# Mutations in a minibinder against recombination endonuclease VII

The target is recombination endonuclease VII.

Target sequence: MSAERRCKDCPTDRPQRPAPHPGPRCHTHHRAKRRADATRAHARRVETVYGITGDDYDRLYAAQGGVCAICQRATGKARRLAVDHNHDTGDVRGLLCGPCNHILIGRWPRDALARAVTYLDHPPAAQTLNQPRTDPT

Starting binder sequence: SPGERLRRIFENFFALNDRLEELEEELDKLDEDSPRVMEVAKEIVETVRKMREADEENNSPPEDLEIFEIYDDIEEYVYN

In silico complex, binder last:
Amino acid sequence: MSAERRCKDCPTDRPQRPAPHPGPRCHTHHRAKRRADATRAHARRVETVYGITGDDYDRLYAAQGGVCAICQRATGKARRLAVDHNHDTGDVRGLLCGPCNHILIGRWPRDALARAVTYLDHPPAAQTLNQPRTDPT
Amino acid sequence: SPGERLRRIFENFFALNDRLEELEEELDKLDEDSPRVMEVAKEIVETVRKMREADEENNSPPEDLEIFEIYDDIEEYVYN
């Protein structure tokens, strides 16, 4: 004979929602618990592989303003930012969204990326063809 | 073209990521018995599916796909 369960995490100063799944929580708090557990599991994998703690991750995240260090747009709130590191030294560099990590910097050597910035700032046509500079960014 | 393809990858990523964040914020504010809950849950499932597919097409490492496991319970809610 089972009593209907109420969510253990709902505030006790108002009606508590039912806990309809196996377990002690309503859908809202069950989802919150699952997200917290997944975040902790990710932090432990990062620590095991790269030697940084969950606190280290949080410090990097805050130092980057809560966004991918390159695109400065992806927040990592839903999909966490990847931990980027130098493959030769093993040093962690920062937190990047998937496209910045795998497609942008993962496919180009540093010198090529540096030349691309120089090219946009100083296109050869501006000097060689005596053209008025109007290059949009 | 390669440049257009790269731009589309980033635009698609940002659109899906922004949408998922909006949906999760809305879901967190809804009363559990609101009819809007199922509508938002269905949109989350669809958005996550598209993000997973995009990552696979871009050869993302398996470790990057594991974060989507937190949505297994909402997928069960939508389909059961």

All structures and effects on binding described here are computed predictions, not laboratory measurements.

## Helix 1 and the loop before helix 3

What does E21D do in binder helix 1? Predicted binding is far weaker than for the starting design, which remains the parent. E21 hydrogen-bonds to target T75 and rests against K77. Aspartate keeps the charge but may be too short to reach them, though the variant cannot be placed reliably enough to check.

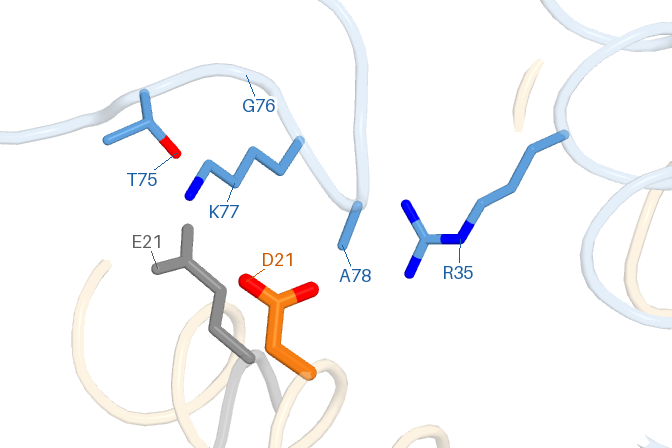
E21D near target R35, T75, G76, K77 and A78, with the old side chain gray, the new one orange and target residues blue. Throughout, dashed lines are the polar contacts of just the one model drawn; the text follows the consensus of the predictions, so the two can differ.

How do I9F and D28E fare together in helix 1? Predicted affinity falls sharply. In the parent, I9 lies against target I103 and D28 forms a salt bridge with target R31. Both replacements are larger, but with no trustworthy model of the complex, neither can be singled out.

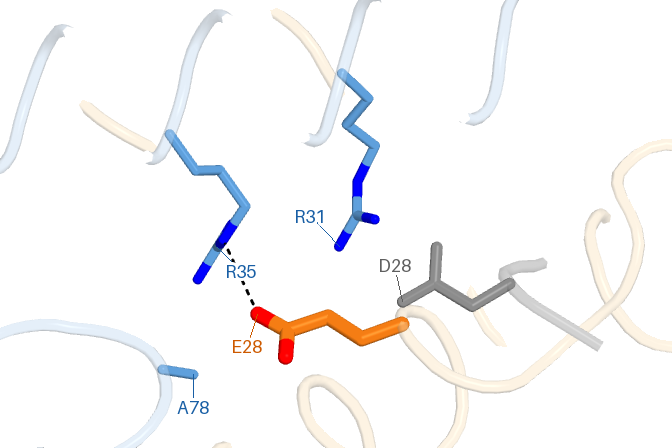
D28E beside target R31, R35 and A78.

What follows from F10N, in the same helix? This mutation is expected to reduce affinity greatly. The F10 ring covers target P99 and C100, a nonpolar patch that a small amide probably suits poorly. The variant's placement on the target is uncertain.

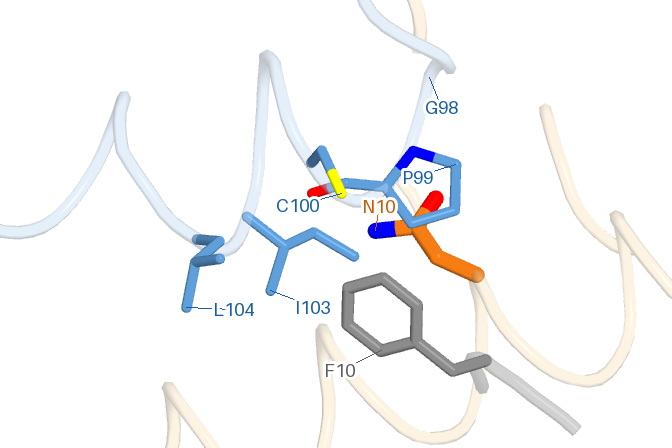
F10N, overlaid on the parent's pose, with target G98, P99, C100, I103 and L104.

What about S60I, in the loop before helix 3? Predicted binding is far stronger, and this variant becomes the parent. Serine only grazes target R79 and H102, whereas isoleucine nestles against G98, P99 and I103, probably burying more of the patch that binder F10 uses. Nearby, binder E63 gains contacts with target R45 and A82, and binder D64 moves its hydrogen bond from target H102 to the R80 backbone.

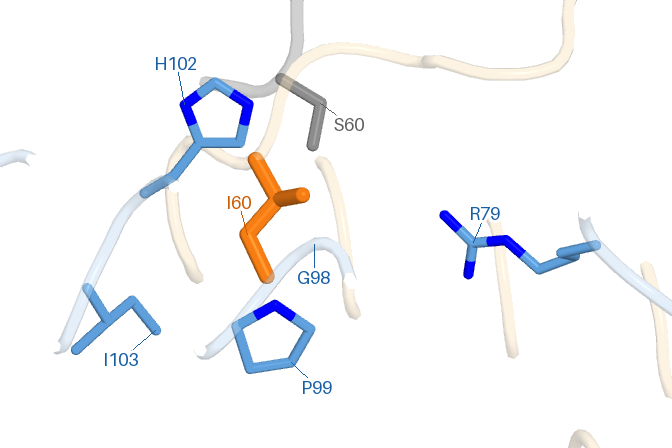
S60I among target R79, G98, P99, H102 and I103.

Does L6I, early in helix 1, matter? Predicted affinity is about the same, so the parent stays. Either side chain merely brushes target I103, which suggests that branching matters little here.

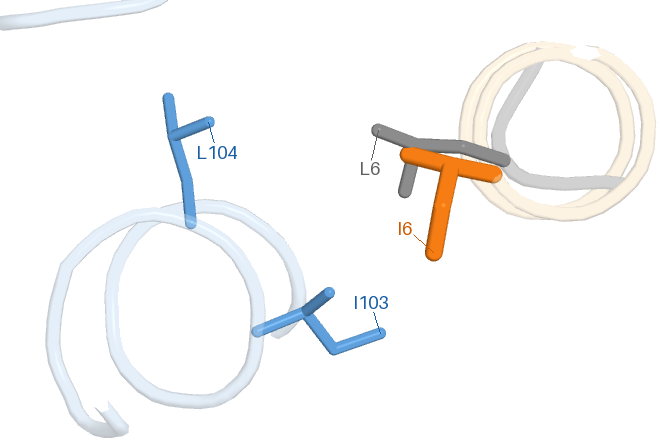
L6I near target I103 and L104.

How does this parent respond to E21V? Predicted binding hardly changes, and E21 is kept. Valine gives up the hydrogen bond to target T75 but lies against K77 and A78. Nonpolar contact may compensate in a way that aspartate cannot, although the E21D trial uses a different parent.

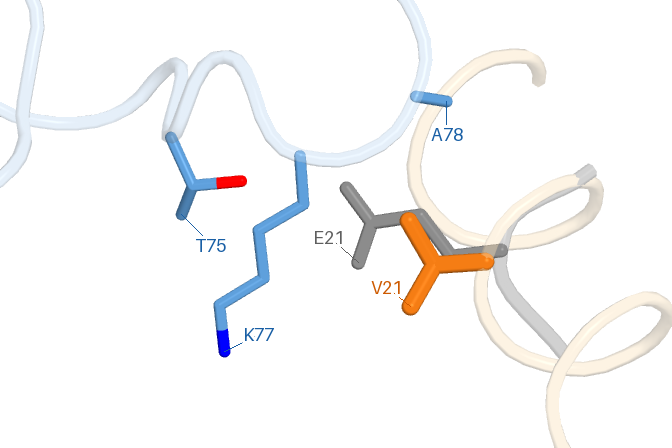
E21V with target T75, K77 and A78.

What happens when F10A is paired with D55N in helix 2? The pair is far inferior by the score. Alanine removes the ring lying on target P99 and C100, while asparagine removes the charge that pairs with target R79. No dependable binding arrangement emerges. The result echoes F10N, but D55N may share responsibility.

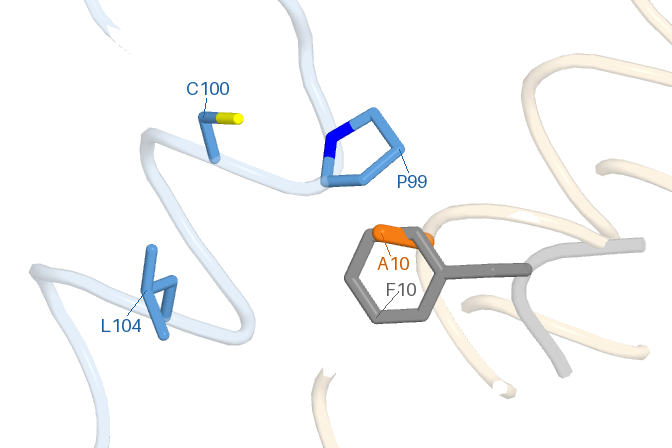
F10A with target P99, C100 and L104.

## Helices 2 and 3 and their connecting loop

What is the effect of E69L in helix 3? Predicted affinity holds roughly level, and the parent is retained. E69 scarcely reaches target R34 and leucine makes no consistent contact, so little seems to be at stake.

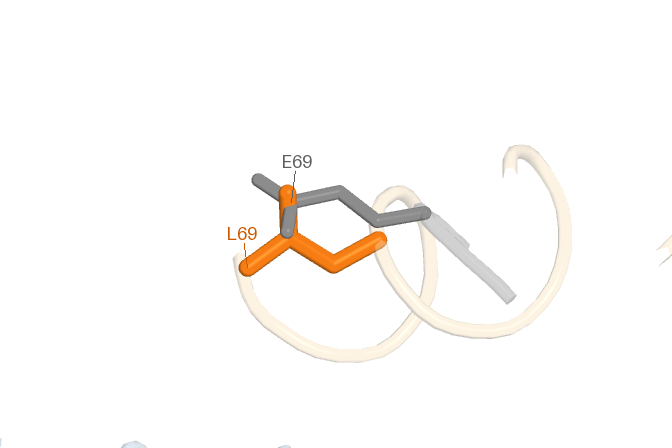
E69L, with no target residue close enough to draw.

And I70Y, one position along? Predicted affinity rises, making this the new parent. Isoleucine contacts target R34, R35 and A38. Tyrosine lies against R31, R34 and R35 and hydrogen-bonds to R31. A flat ring with a polar tip plausibly suits these arginines, which offer both hydrocarbon stems and hydrogen-bond donors. Binder E24 also gains a salt bridge to target R31, and binder D73 a hydrogen bond to target H30.

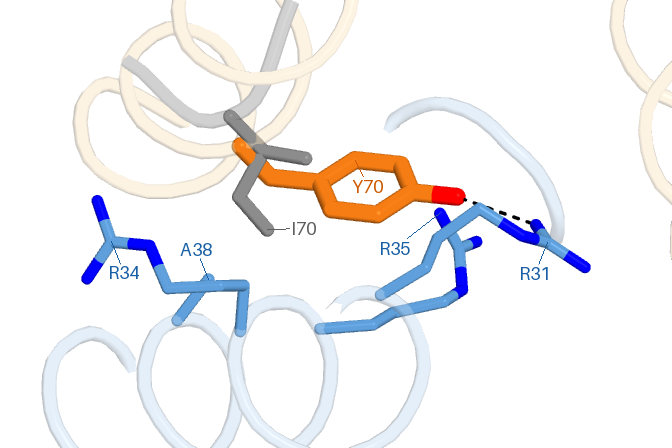
I70Y among target R31, R34, R35 and A38.

How does P61T in the loop combine with I74Y in helix 3? Predicted binding is much weaker. In the parent, P61 rests on target H102, while I74 only skims target R31. Losing proline could loosen the loop, or tyrosine could crowd its surroundings, but the modelled complex is too uncertain to say.

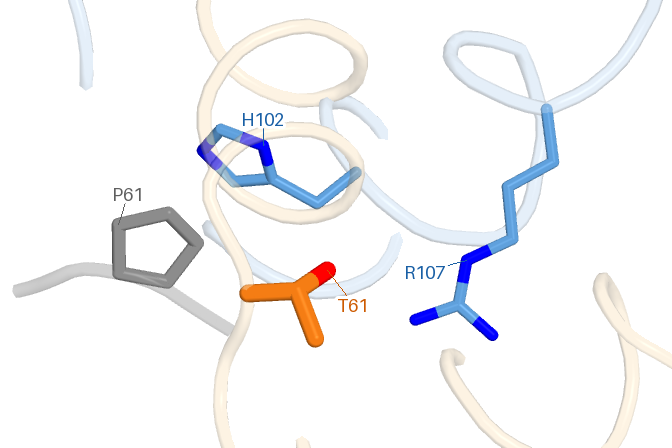
P61T, overlaid on the parent's pose, with target H102 and R107.

What comes of V37Y in helix 2 together with F68E in helix 3? Predicted affinity increases, and both mutations pass into the parent. V37 has no lasting target contact, whereas tyrosine reaches target H27. At binder position 68, a ring resting against target R79 gives way to a salt bridge with it. Added reach and complementary charge may each help, but this trial cannot separate them.

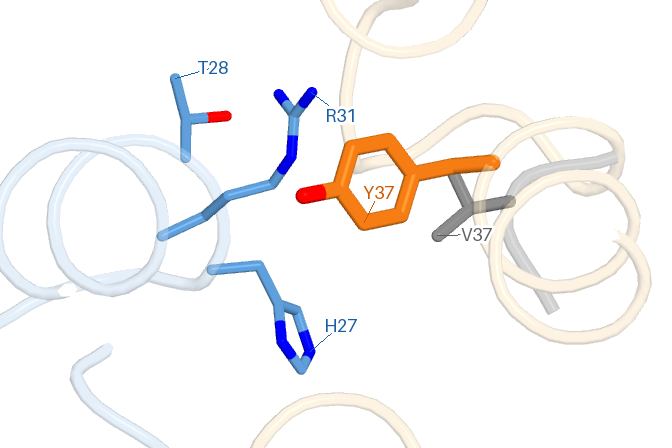
V37Y near target H27, T28 and R31.

## The two loops and their neighbours on helix 1

What do E24W in helix 1 and E32Q in the following loop do? Predicted affinity decreases, so neither is kept. E24 forms salt bridges with target R31 and R35, while tryptophan hardly meets R31. Q32 keeps the hydrogen bonds to target T28 but loses the salt bridge to R17 and the bond to the H27 backbone. Removing two acids from this basic surface is a likely cause, even though binder D33 picks up a salt bridge to target R17.

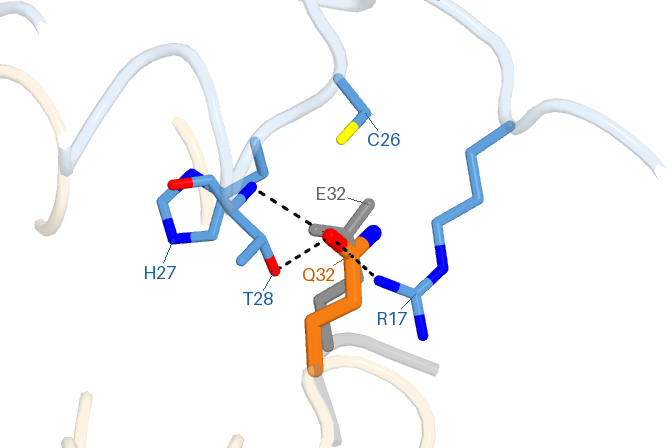
E32Q with target R17, C26, H27 and T28.

Does D64S, just before helix 3, make a difference? The variant is about equal by the score, and D64 stays. Aspartate holds target R80 through a salt bridge and a hydrogen bond to its backbone, whereas serine sits against target H42. That contact, and a new one between binder I67 and target A38, may offset the loss.

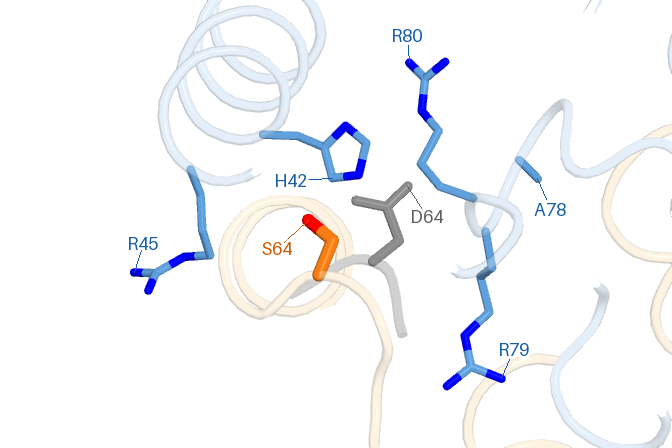
D64S near target H42, R45, A78, R79 and R80.

Where does L20V in helix 1 lead? Predicted binding is essentially unchanged, and the parent stands. Leucine spans target A78 and R79, while the shorter valine reaches only A78, so the extra reach appears to add little.

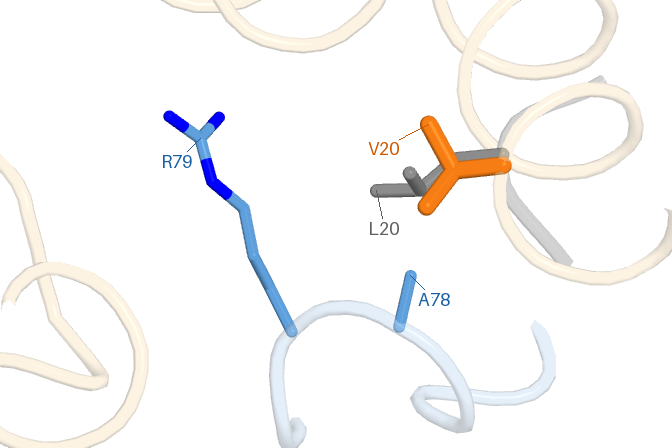
L20V beside target A78 and R79.

How about D33E, in the loop after helix 1? Predicted affinity barely moves, and the mutation is not adopted. Aspartate only brushes target R17, and glutamate makes similarly faint contact with R17 and P18.

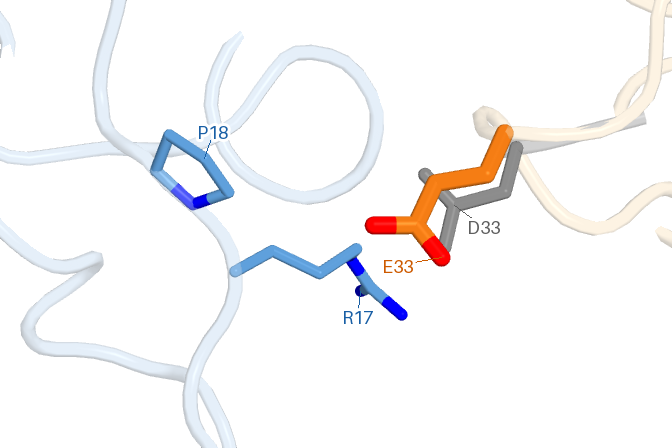
D33E near target R17 and P18.

What results from combining E21I with I60T? Predicted affinity falls steeply, leaving the parent in place. I21 loses the hydrogen bonds to target T75 and the K77 backbone, and lies against K77 and A78. T60 keeps target H102 but loses G98, P99 and I103. Because valine is tolerated at binder position 21 and serine is poor at 60, I60T is the likelier cause, though it is not tested alone.

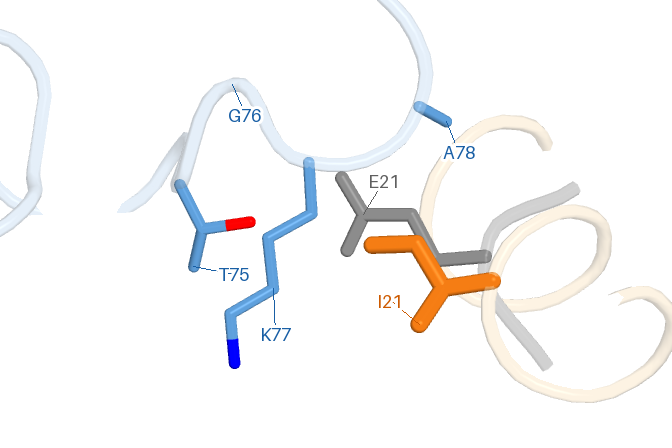
E21I with target T75, G76, K77 and A78.

## The whole interface

The best design carries V37Y, S60I, F68E and I70Y. Its interface is modelled with confidence, and its predicted binding is far stronger than that of the starting design.

Final binder sequence: SPGERLRRIFENFFALNDRLEELEEELDKLDEDSPRYMEVAKEIVETVRKMREADEENNIPPEDLEIEEYYDDIEEYVYN

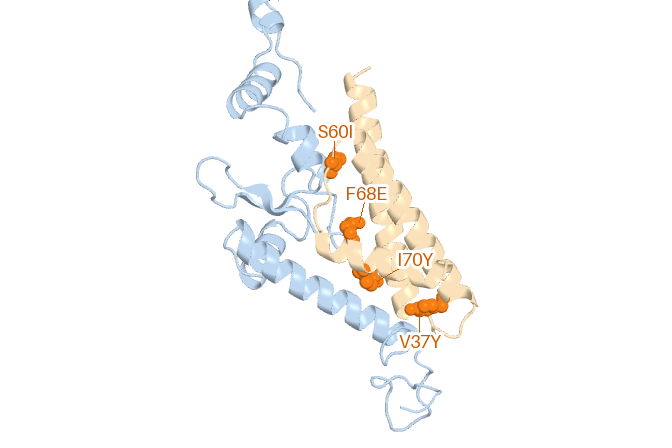
The final complex, with the target pale blue, the binder pale orange and side chains that differ from the start as orange spheres.

The predictions favor nonpolar cover for the patch around target P99, supplied by binder F10 and I60. They also favor tyrosine at binder position 70, among target R31, R34 and R35. Binder Y37 and E68 are supported as a pair, reaching target H27 and R79 respectively. Acids at binder positions 24, 28, 32 and 55 complement the target's arginines, although each is changed only alongside another mutation.

Binder position 21 accepts glutamate or valine, while positions 6, 20, 33, 64 and 69 tolerate the replacements tried. The predictions argue against small or polar side chains at 10 and 60, aspartate at 21, removing the acids at 24 and 32 together, and the pairs I9F with D28E and P61T with I74Y.